A helical minibinder against the Smg homolog of Neisseria meningitidis

A methionine, with its long and flexible nonpolar side chain, lay at the middle of a largely helical site on the Protein Smg homolog from Neisseria meningitidis serogroup B. Other nonpolar residues and several glutamates surrounded it. Variants of a 64-residue minibinder were ranked against this site. Every structure and every statement about binding here came from computation, not measurement.

Target sequence: MTEVIAYLIEHFQDFDTCPPPEDLGMLLEEAGFDTMEIGNTLMMMEVLLNSSEFSAEPADSGALRVYSKEETDNLPQEVMGLMQYLIEEKAVSCEQREIIIHALMHIPGDEITVDTAKVLTLLLLWANKSELPVLVGDELMSALLLDNKPTMN

Starting binder sequence: GLEEVIRQLEALDRIHRKRVASIRADPGLSEEEQARRAARMDERFGGVRDFYLRVIARLRAEQQ

This is the structural model for those sequences.
Amino acid sequence: MTEVIAYLIEHFQDFDTCPPPEDLGMLLEEAGFDTMEIGNTLMMMEVLLNSSEFSAEPADSGALRVYSKEETDNLPQEVMGLMQYLIEEKAVSCEQREIIIHALMHIPGDEITVDTAKVLTLLLLWANKSELPVLVGDELMSALLLDNKPTMN
Amino acid sequence: GLEEVIRQLEALDRIHRKRVASIRADPGLSEEEQARRAARMDERFGGVRDFYLRVIARLRAEQQ
């Protein structure tokens, strides 16, 4: 899934510039990605995209999100810490935070990691044409570049 | 394999139905807006479903 997402972000400007899901799936197969990873990515894009249209949690007072028992049972502490960091850096809105958490809850709990959460955050922001502070963008991009540390320049 | 693709298609259908039900149950949306959003969900999830169906058909043809 991480490699497919890196490909999407590299080759398309945002979600609106992607072909329809069926055609996109064929393009990703031609690029040589695994069929299951393609399907999981396509499904996750639909979860992320359409959550933003009707996810309307009230703005709470603020600095901390209160997590449910189901969420604390499945989400690692470092993932919850990442969500707080993204809010504090204004990289995501409270609504976008809820979308990311919702998408994470569709993943088996032993597969939920900080890197997965960073990758899903980047996918959401890319899909919605969101702009990021440079340092936050570099932090999220590092999760896509598993072997590539910042030696690019 | 074929069994894994079928399980993923079933998961997709479950998510699709849950999303449409959530749209239909949203009191903040008019009936027209509910119908429009549900139709968009049907279109988007239908595209992902069509991808999985092609994979299933390919795998079945390979099994003879």
């Amino acid at each position: 899934m991480t490699e497919v997402i890196a490909y999407l972000i590299e080759h398309f400007q945002d979600f609106d510039t992607c072909p329809p899901p069926e055609d996109l799936g064929m393009l990703l197969e031609e690029a040589g990605f695994d069929t299951m990873e393609i399907g999981n990515t396509l499904m996750m894009m639909e979860v992320l995209l359409n959550s933003s249209e009707f996810s309307a949690e009230p703005a709470d007072s603020g600095a901390l999100r209160v997590y449910s028992k189901e969420e604390t049972d499945n989400l690692p502490q470092e993932v919850m810490g990442l969500m707080q960091y993204l809010i504090e850096e204004k990289a995501v809105s409270c609504e976008q935070r809820e979308i990311i958490i919702h998408a994470l809850m569709h993943i088996p709990g032993d597969e939920i990691t900080v890197d997965t959460a960073k990758v899903l955050t980047l996918l959401l922001l890319w899909a919605n044409k969101s702009e990021l502070p440079v340092l936050v963008g570099d932090e999220l991009m590092s999760a896509l570049l598993l072997d590539n540390k910042p030696t690019m320049n | 394999g074929l069994e894994e693709v079928i399980r993923q298609l079933e998961a997709l259908d479950r998510i699709h139905r849950k999303r449409v039900a959530s749209i239909r149950a949203d009191p903040g949306l008019s009936e027209e807006e509910q119908a429009r959003r549900a139709a968009r969900m049907d279109e988007r999830f239908g595209g992902v479903r069509d991808f999985y169906l092609r994979v299933i058909a390919r795998l079945r043809a390979e099994q003879q």

That methionine, target M43, met L12 and I15 on the binder's first helix. The second helix ran past target P21, E22, E29, L42 and E46. Each variant carried a single change and was compared with the template, meaning the best design up to that point.

Binding was evaluated for F45V, which was predicted to hurt it severely. On the binder's second helix, F45 had rested against target E46, and with valine there the complex could not be modelled reliably. The short, branched side chain probably could not cover the glutamate's carbon stem as the ring had.

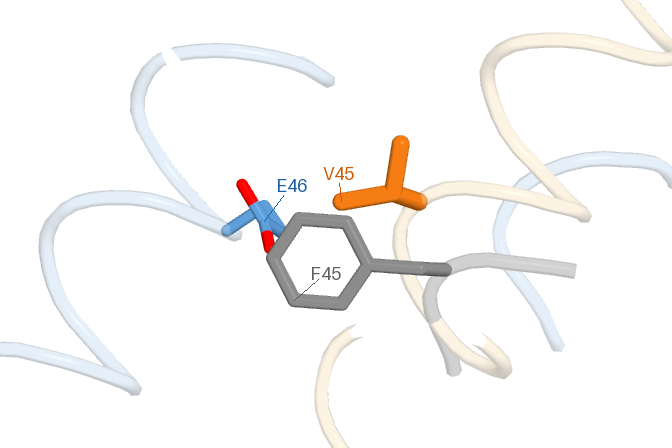
Binder change F45V beside target E46, with the old side chain in gray, the new one in orange and the target residue in blue. Here and below, any dashes link polar atoms that lie close in one sampled model; the text goes by what most predictions agree on, which may be fewer bonds.

The binder with R44I was a far weaker predicted hit than the template. Its second-helix R44 had lain against target F15, P21 and E46 and formed a salt bridge with E46. The variant found no convincing placement, perhaps because isoleucine offered neither the charge nor the reach of arginine.

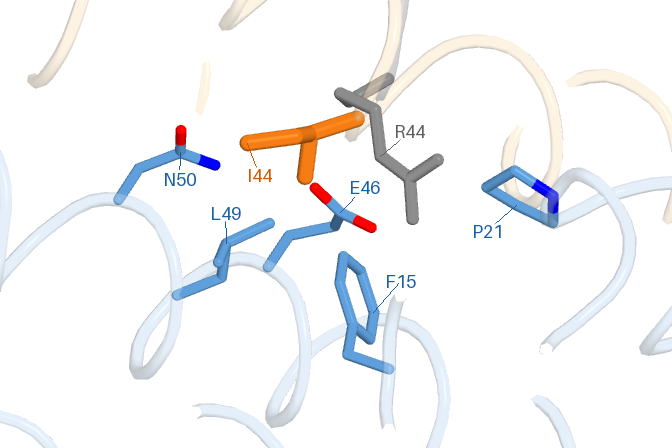
R44I laid onto the earlier design's pose, with target F15, P21, E46, L49 and N50.

When it came to F51V, modelled binding got much worse. The ring of F51, on the binder's second helix, had nestled among target G25, E29, I38 and L42, whereas the variant's position on the target was uncertain. A glycine leaves room on a helix surface, and valine was plausibly too small to fill the space over G25.

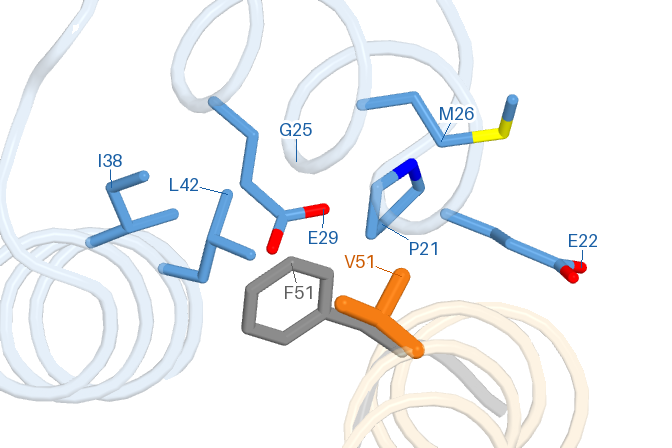
F51V laid onto the earlier design's pose, with target residues including G25, E29, I38 and L42.

Bearing L12N, the binder was expected to bind with about unchanged strength. Asparagine touched target M43 from the first helix, as leucine had. Elsewhere, binder V48 picked up contact with M43, while binder R54 lost a hydrogen bond to the backbone of target E22. Position 12 apparently tolerated a polar residue of similar size, but the change was not kept.

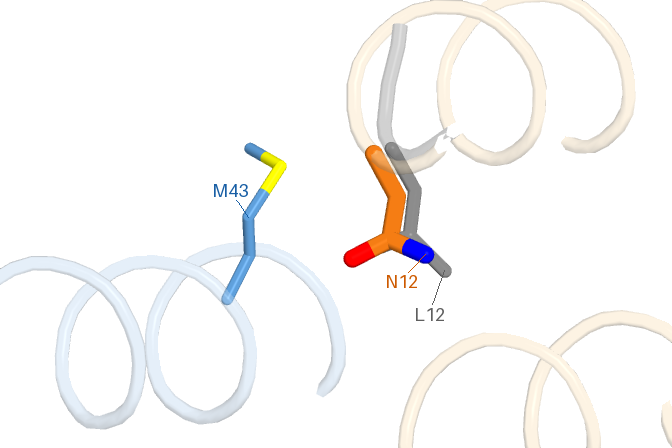
Binder change L12N beside target M43.

Evaluation of F51N indicated a large loss of predicted binding. No dependable pose remained to replace the ring's contacts with target G25, E29, I38 and L42. Small polar and small nonpolar residues had now fared alike, suggesting that this position needed bulk, or an aromatic face.

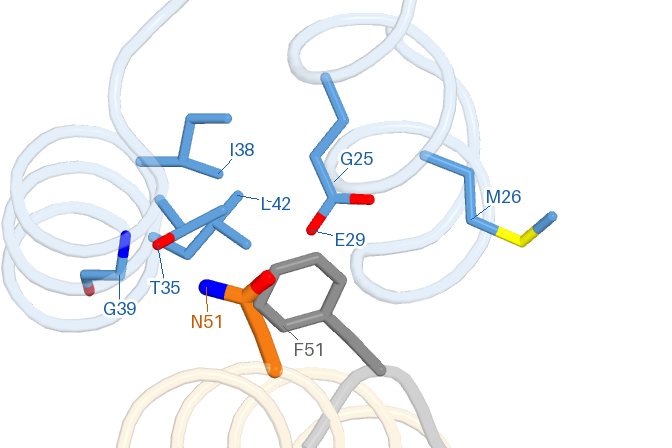
F51N among target G25, M26, E29, T35, I38, G39 and L42.

The R58L variant ranked far below the template in computed binding. Late in the binder's second helix, R58 had formed a salt bridge with target E29, and the leucine version could not be placed with confidence. Leucine cannot make such a pair, but this result alone did not show whether the missing bridge or something particular to leucine was responsible.

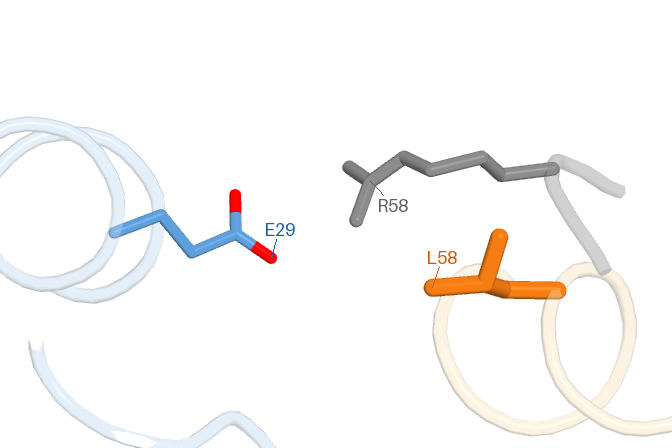
Binder change R58L beside target E29.

With R44K, predicted binding got worse, though less drastically than with isoleucine. Lysine preserved the positive charge, yet gave no trustworthy complex in place of the one in which arginine had met target F15, P21 and E46. Charge seemed to be only part of the requirement, with arginine's length and flat guanidinium group likely supplying the rest.

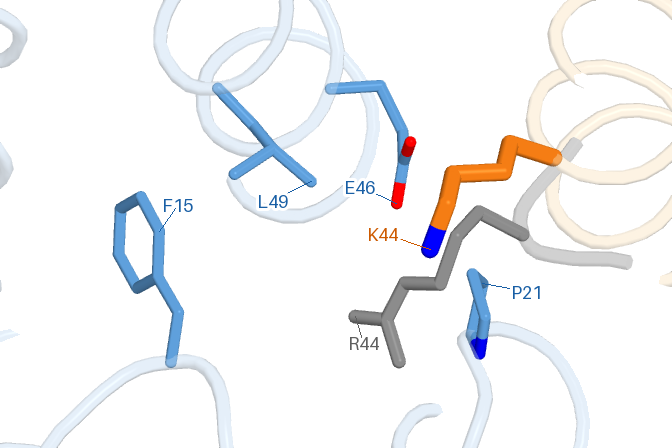
R44K with target F15, P21, E46 and L49.

Carrying R37W, the binder was predicted to hold the target less strongly. R37, on its second helix, had made no consistent contact with the target, and the variant had no well-defined bound position. The contacts did not explain the loss, and the starting design remained the template.

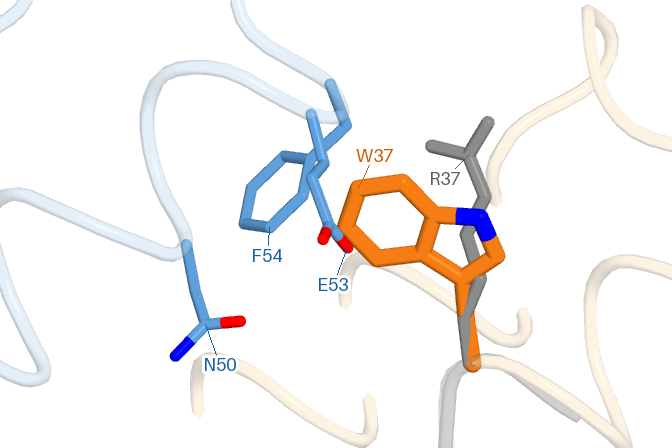
R37W laid onto the earlier design's pose, near target N50, E53 and F54.

Binding was computed for F51W, and the change helped. Tryptophan retained the contacts with target G25, E29, I38 and L42 and extended to E22, T35 and G39. It also hydrogen-bonded to E29 and the backbone of G25. Elsewhere, binder Q8 gained a hydrogen bond to the backbone of target M36, and binder R54 lost its bond to the E22 backbone. The larger ring probably filled the space over the glycines more fully, while offering an NH donor that phenylalanine lacks. This variant became the template.

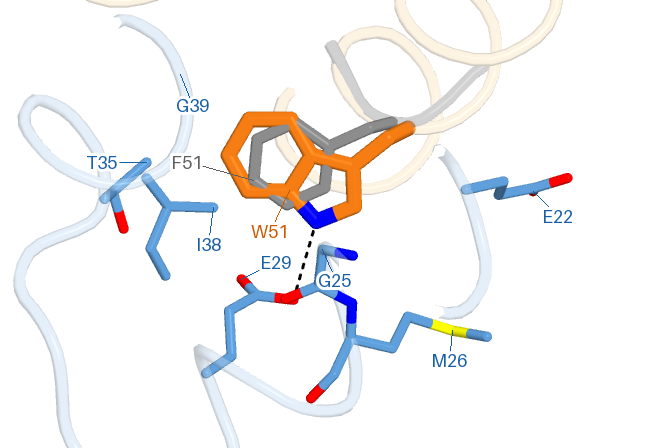
F51W among target E22, G25, M26, E29, T35, I38 and G39.

The binder with D50R was a stronger predicted hit than the template. On its second helix, D50 had touched target E22, bringing two negative charges together. Arginine kept the contact and formed a salt bridge, so the gain likely came from exchanging repulsion for attraction. The change was carried forward alongside F51W.

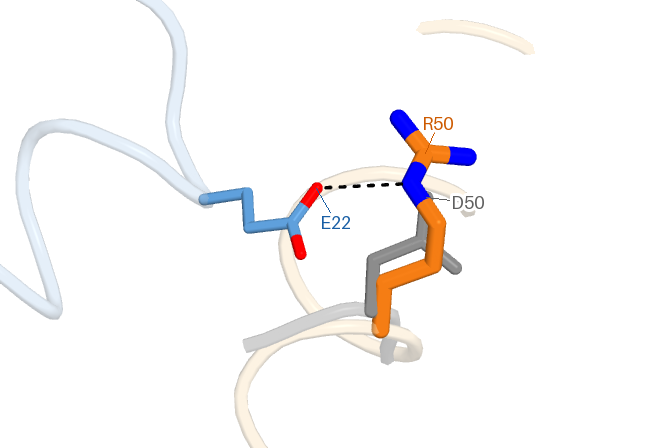
Binder change D50R beside target E22.

As for R54Y, modelled binding got worse. In this template, R54 on the second helix leaned on target E22 and M26, whereas tyrosine touched only M26. A neutral, rigid ring may have suited the acidic neighborhood less well than a flexible cation, and arginine stayed.

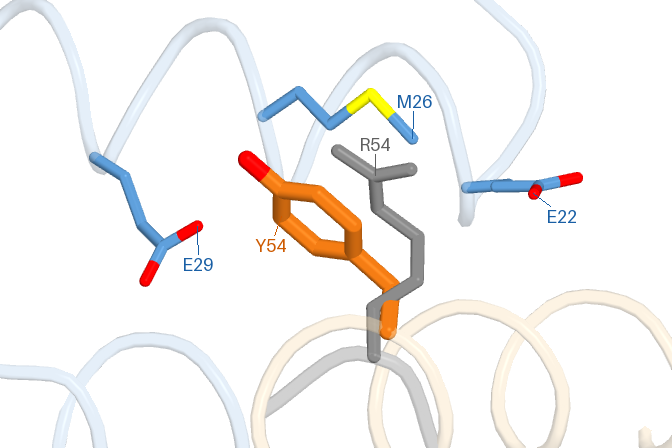
R54Y with target E22, M26 and E29.

Bearing R19I, the binder was predicted to bind far more strongly. From the first helix, R19 had offered only a hydrogen bond to the backbone of target V47, while isoleucine fitted against V47, N50 and H106. Other contacts along that helix shifted too. Binder R14 gained a salt bridge with target E111, binder I15 moved from target H106 to I107 and P108, and binder Q8 lost its hydrogen bond to target N40. A compact nonpolar side chain apparently let the helix settle better against this region. The change joined the template.

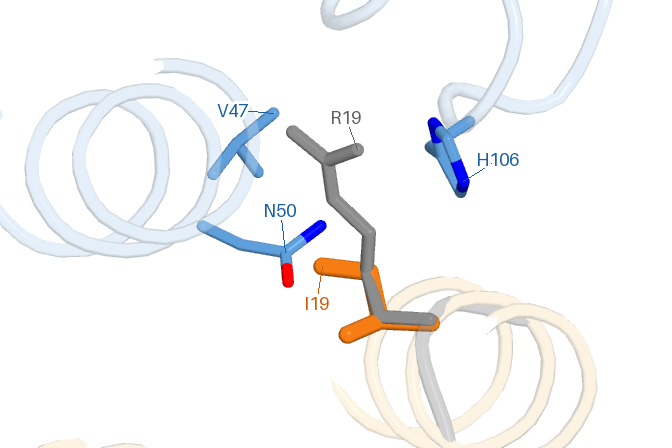
R19I with the old binder laid onto the new pose, beside target V47, N50 and H106.

Binding was evaluated for R58N, which neither helped nor hurt in the prediction. The salt bridge with target E29 disappeared, and asparagine made no lasting contact in its place. The bridge therefore seemed dispensable here, and the earlier loss with R58L may have reflected leucine itself or the weaker template. R58 was retained.

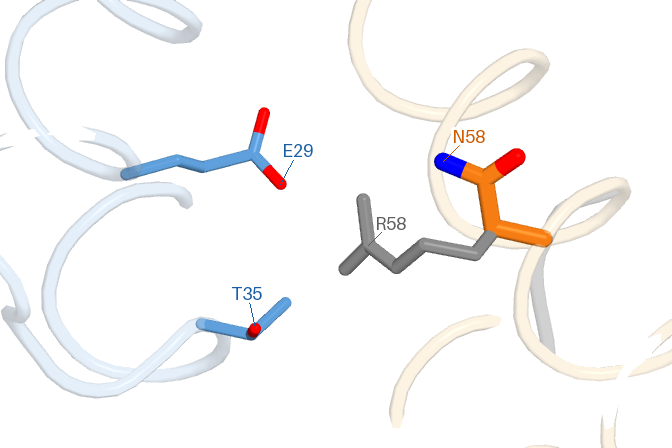
R58N near target E29 and T35.

The R40M variant was a comparable hit to the template in computed binding and was not adopted. On the binder's second helix, R40 had formed a salt bridge with target E53, which methionine merely grazed. Meanwhile binder R14 gained a salt bridge with target D110, and binder M41 reached target L49. These may have offset the loss, or the original bridge may have contributed little.

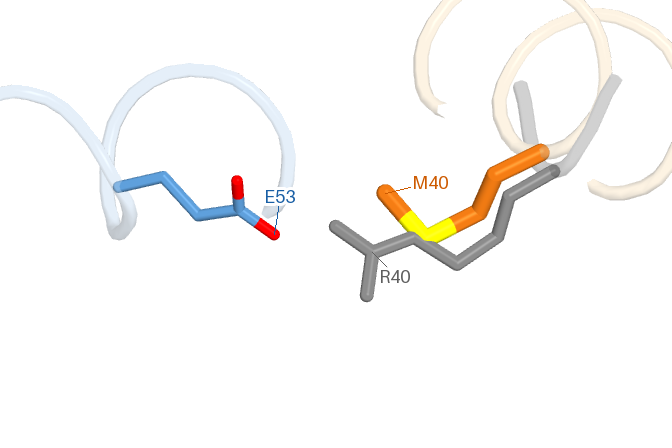
Binder change R40M beside target E53.

When it came to R58E, predicted binding stayed about where it was. Glutamate put a like charge near target E29 in place of the salt bridge, and binder R54 also lost a salt bridge with target E22. Tolerance of a reversed charge suggested that position 58 lay at a forgiving, perhaps solvent-exposed edge. The template was left as it was.

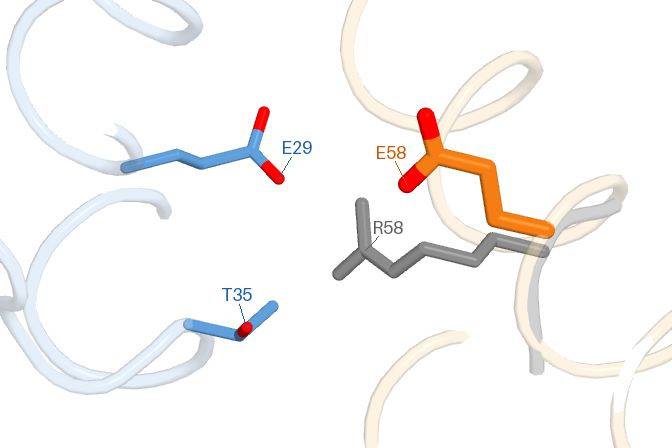
R58E near target E29 and T35.

With R14W, the binder was expected to bind about as strongly as before. On its first helix, R14 had touched target P108 and paired with E111, whereas tryptophan lay against loop residues I107 and P108. Binder S22 gained packing against target H106, but binder I15 lost contact with I107, and binder K18 lost a hydrogen bond to the backbone of target M105. Gains and losses appeared to cancel, and the change was set aside.

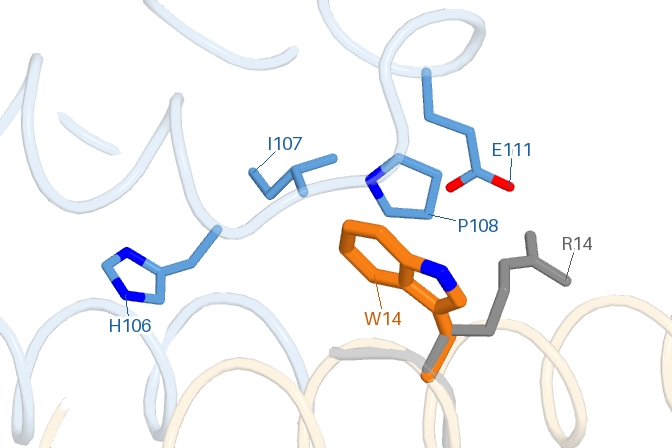
R14W with target H106, I107, P108 and E111.

The best design of the series carried R19I/D50R/F51W. Its predicted binding was far better than that of the starting design, and its interface was modelled with confidence.

Final binder sequence: GLEEVIRQLEALDRIHRKIVASIRADPGLSEEEQARRAARMDERFGGVRRWYLRVIARLRAEQQ

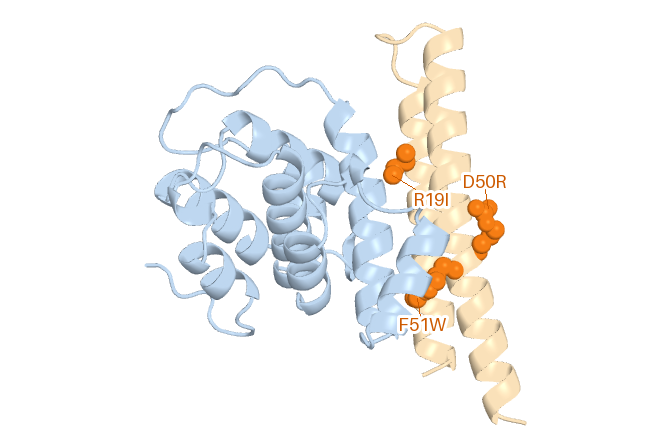
The whole final complex, with the target in pale blue, the binder in pale orange and the side chains of R19I/D50R/F51W as orange spheres.

Taken together, the predictions favored a second helix with a large aromatic residue at binder position 51, preferably tryptophan, over target G25, I38, G39 and L42. They also favored phenylalanine at 45 and arginine at 44 against target E46, and arginines at 50 and 54 beside target E22. On the first helix, they preferred compact, nonpolar isoleucine at 19, against target V47, N50 and H106. Binder positions 12, 14 and 40 accepted the replacements tried, and 58 accepted polar or acidic ones in the last template, so not every salt bridge appeared to carry weight.

The predictions disfavored small side chains at binder positions 45 and 51, isoleucine or even lysine at 44, an acid at 50, tyrosine at 54 and arginine at 19. In the starting design, they also penalized tryptophan at 37 and leucine at 58, for reasons the contacts left open.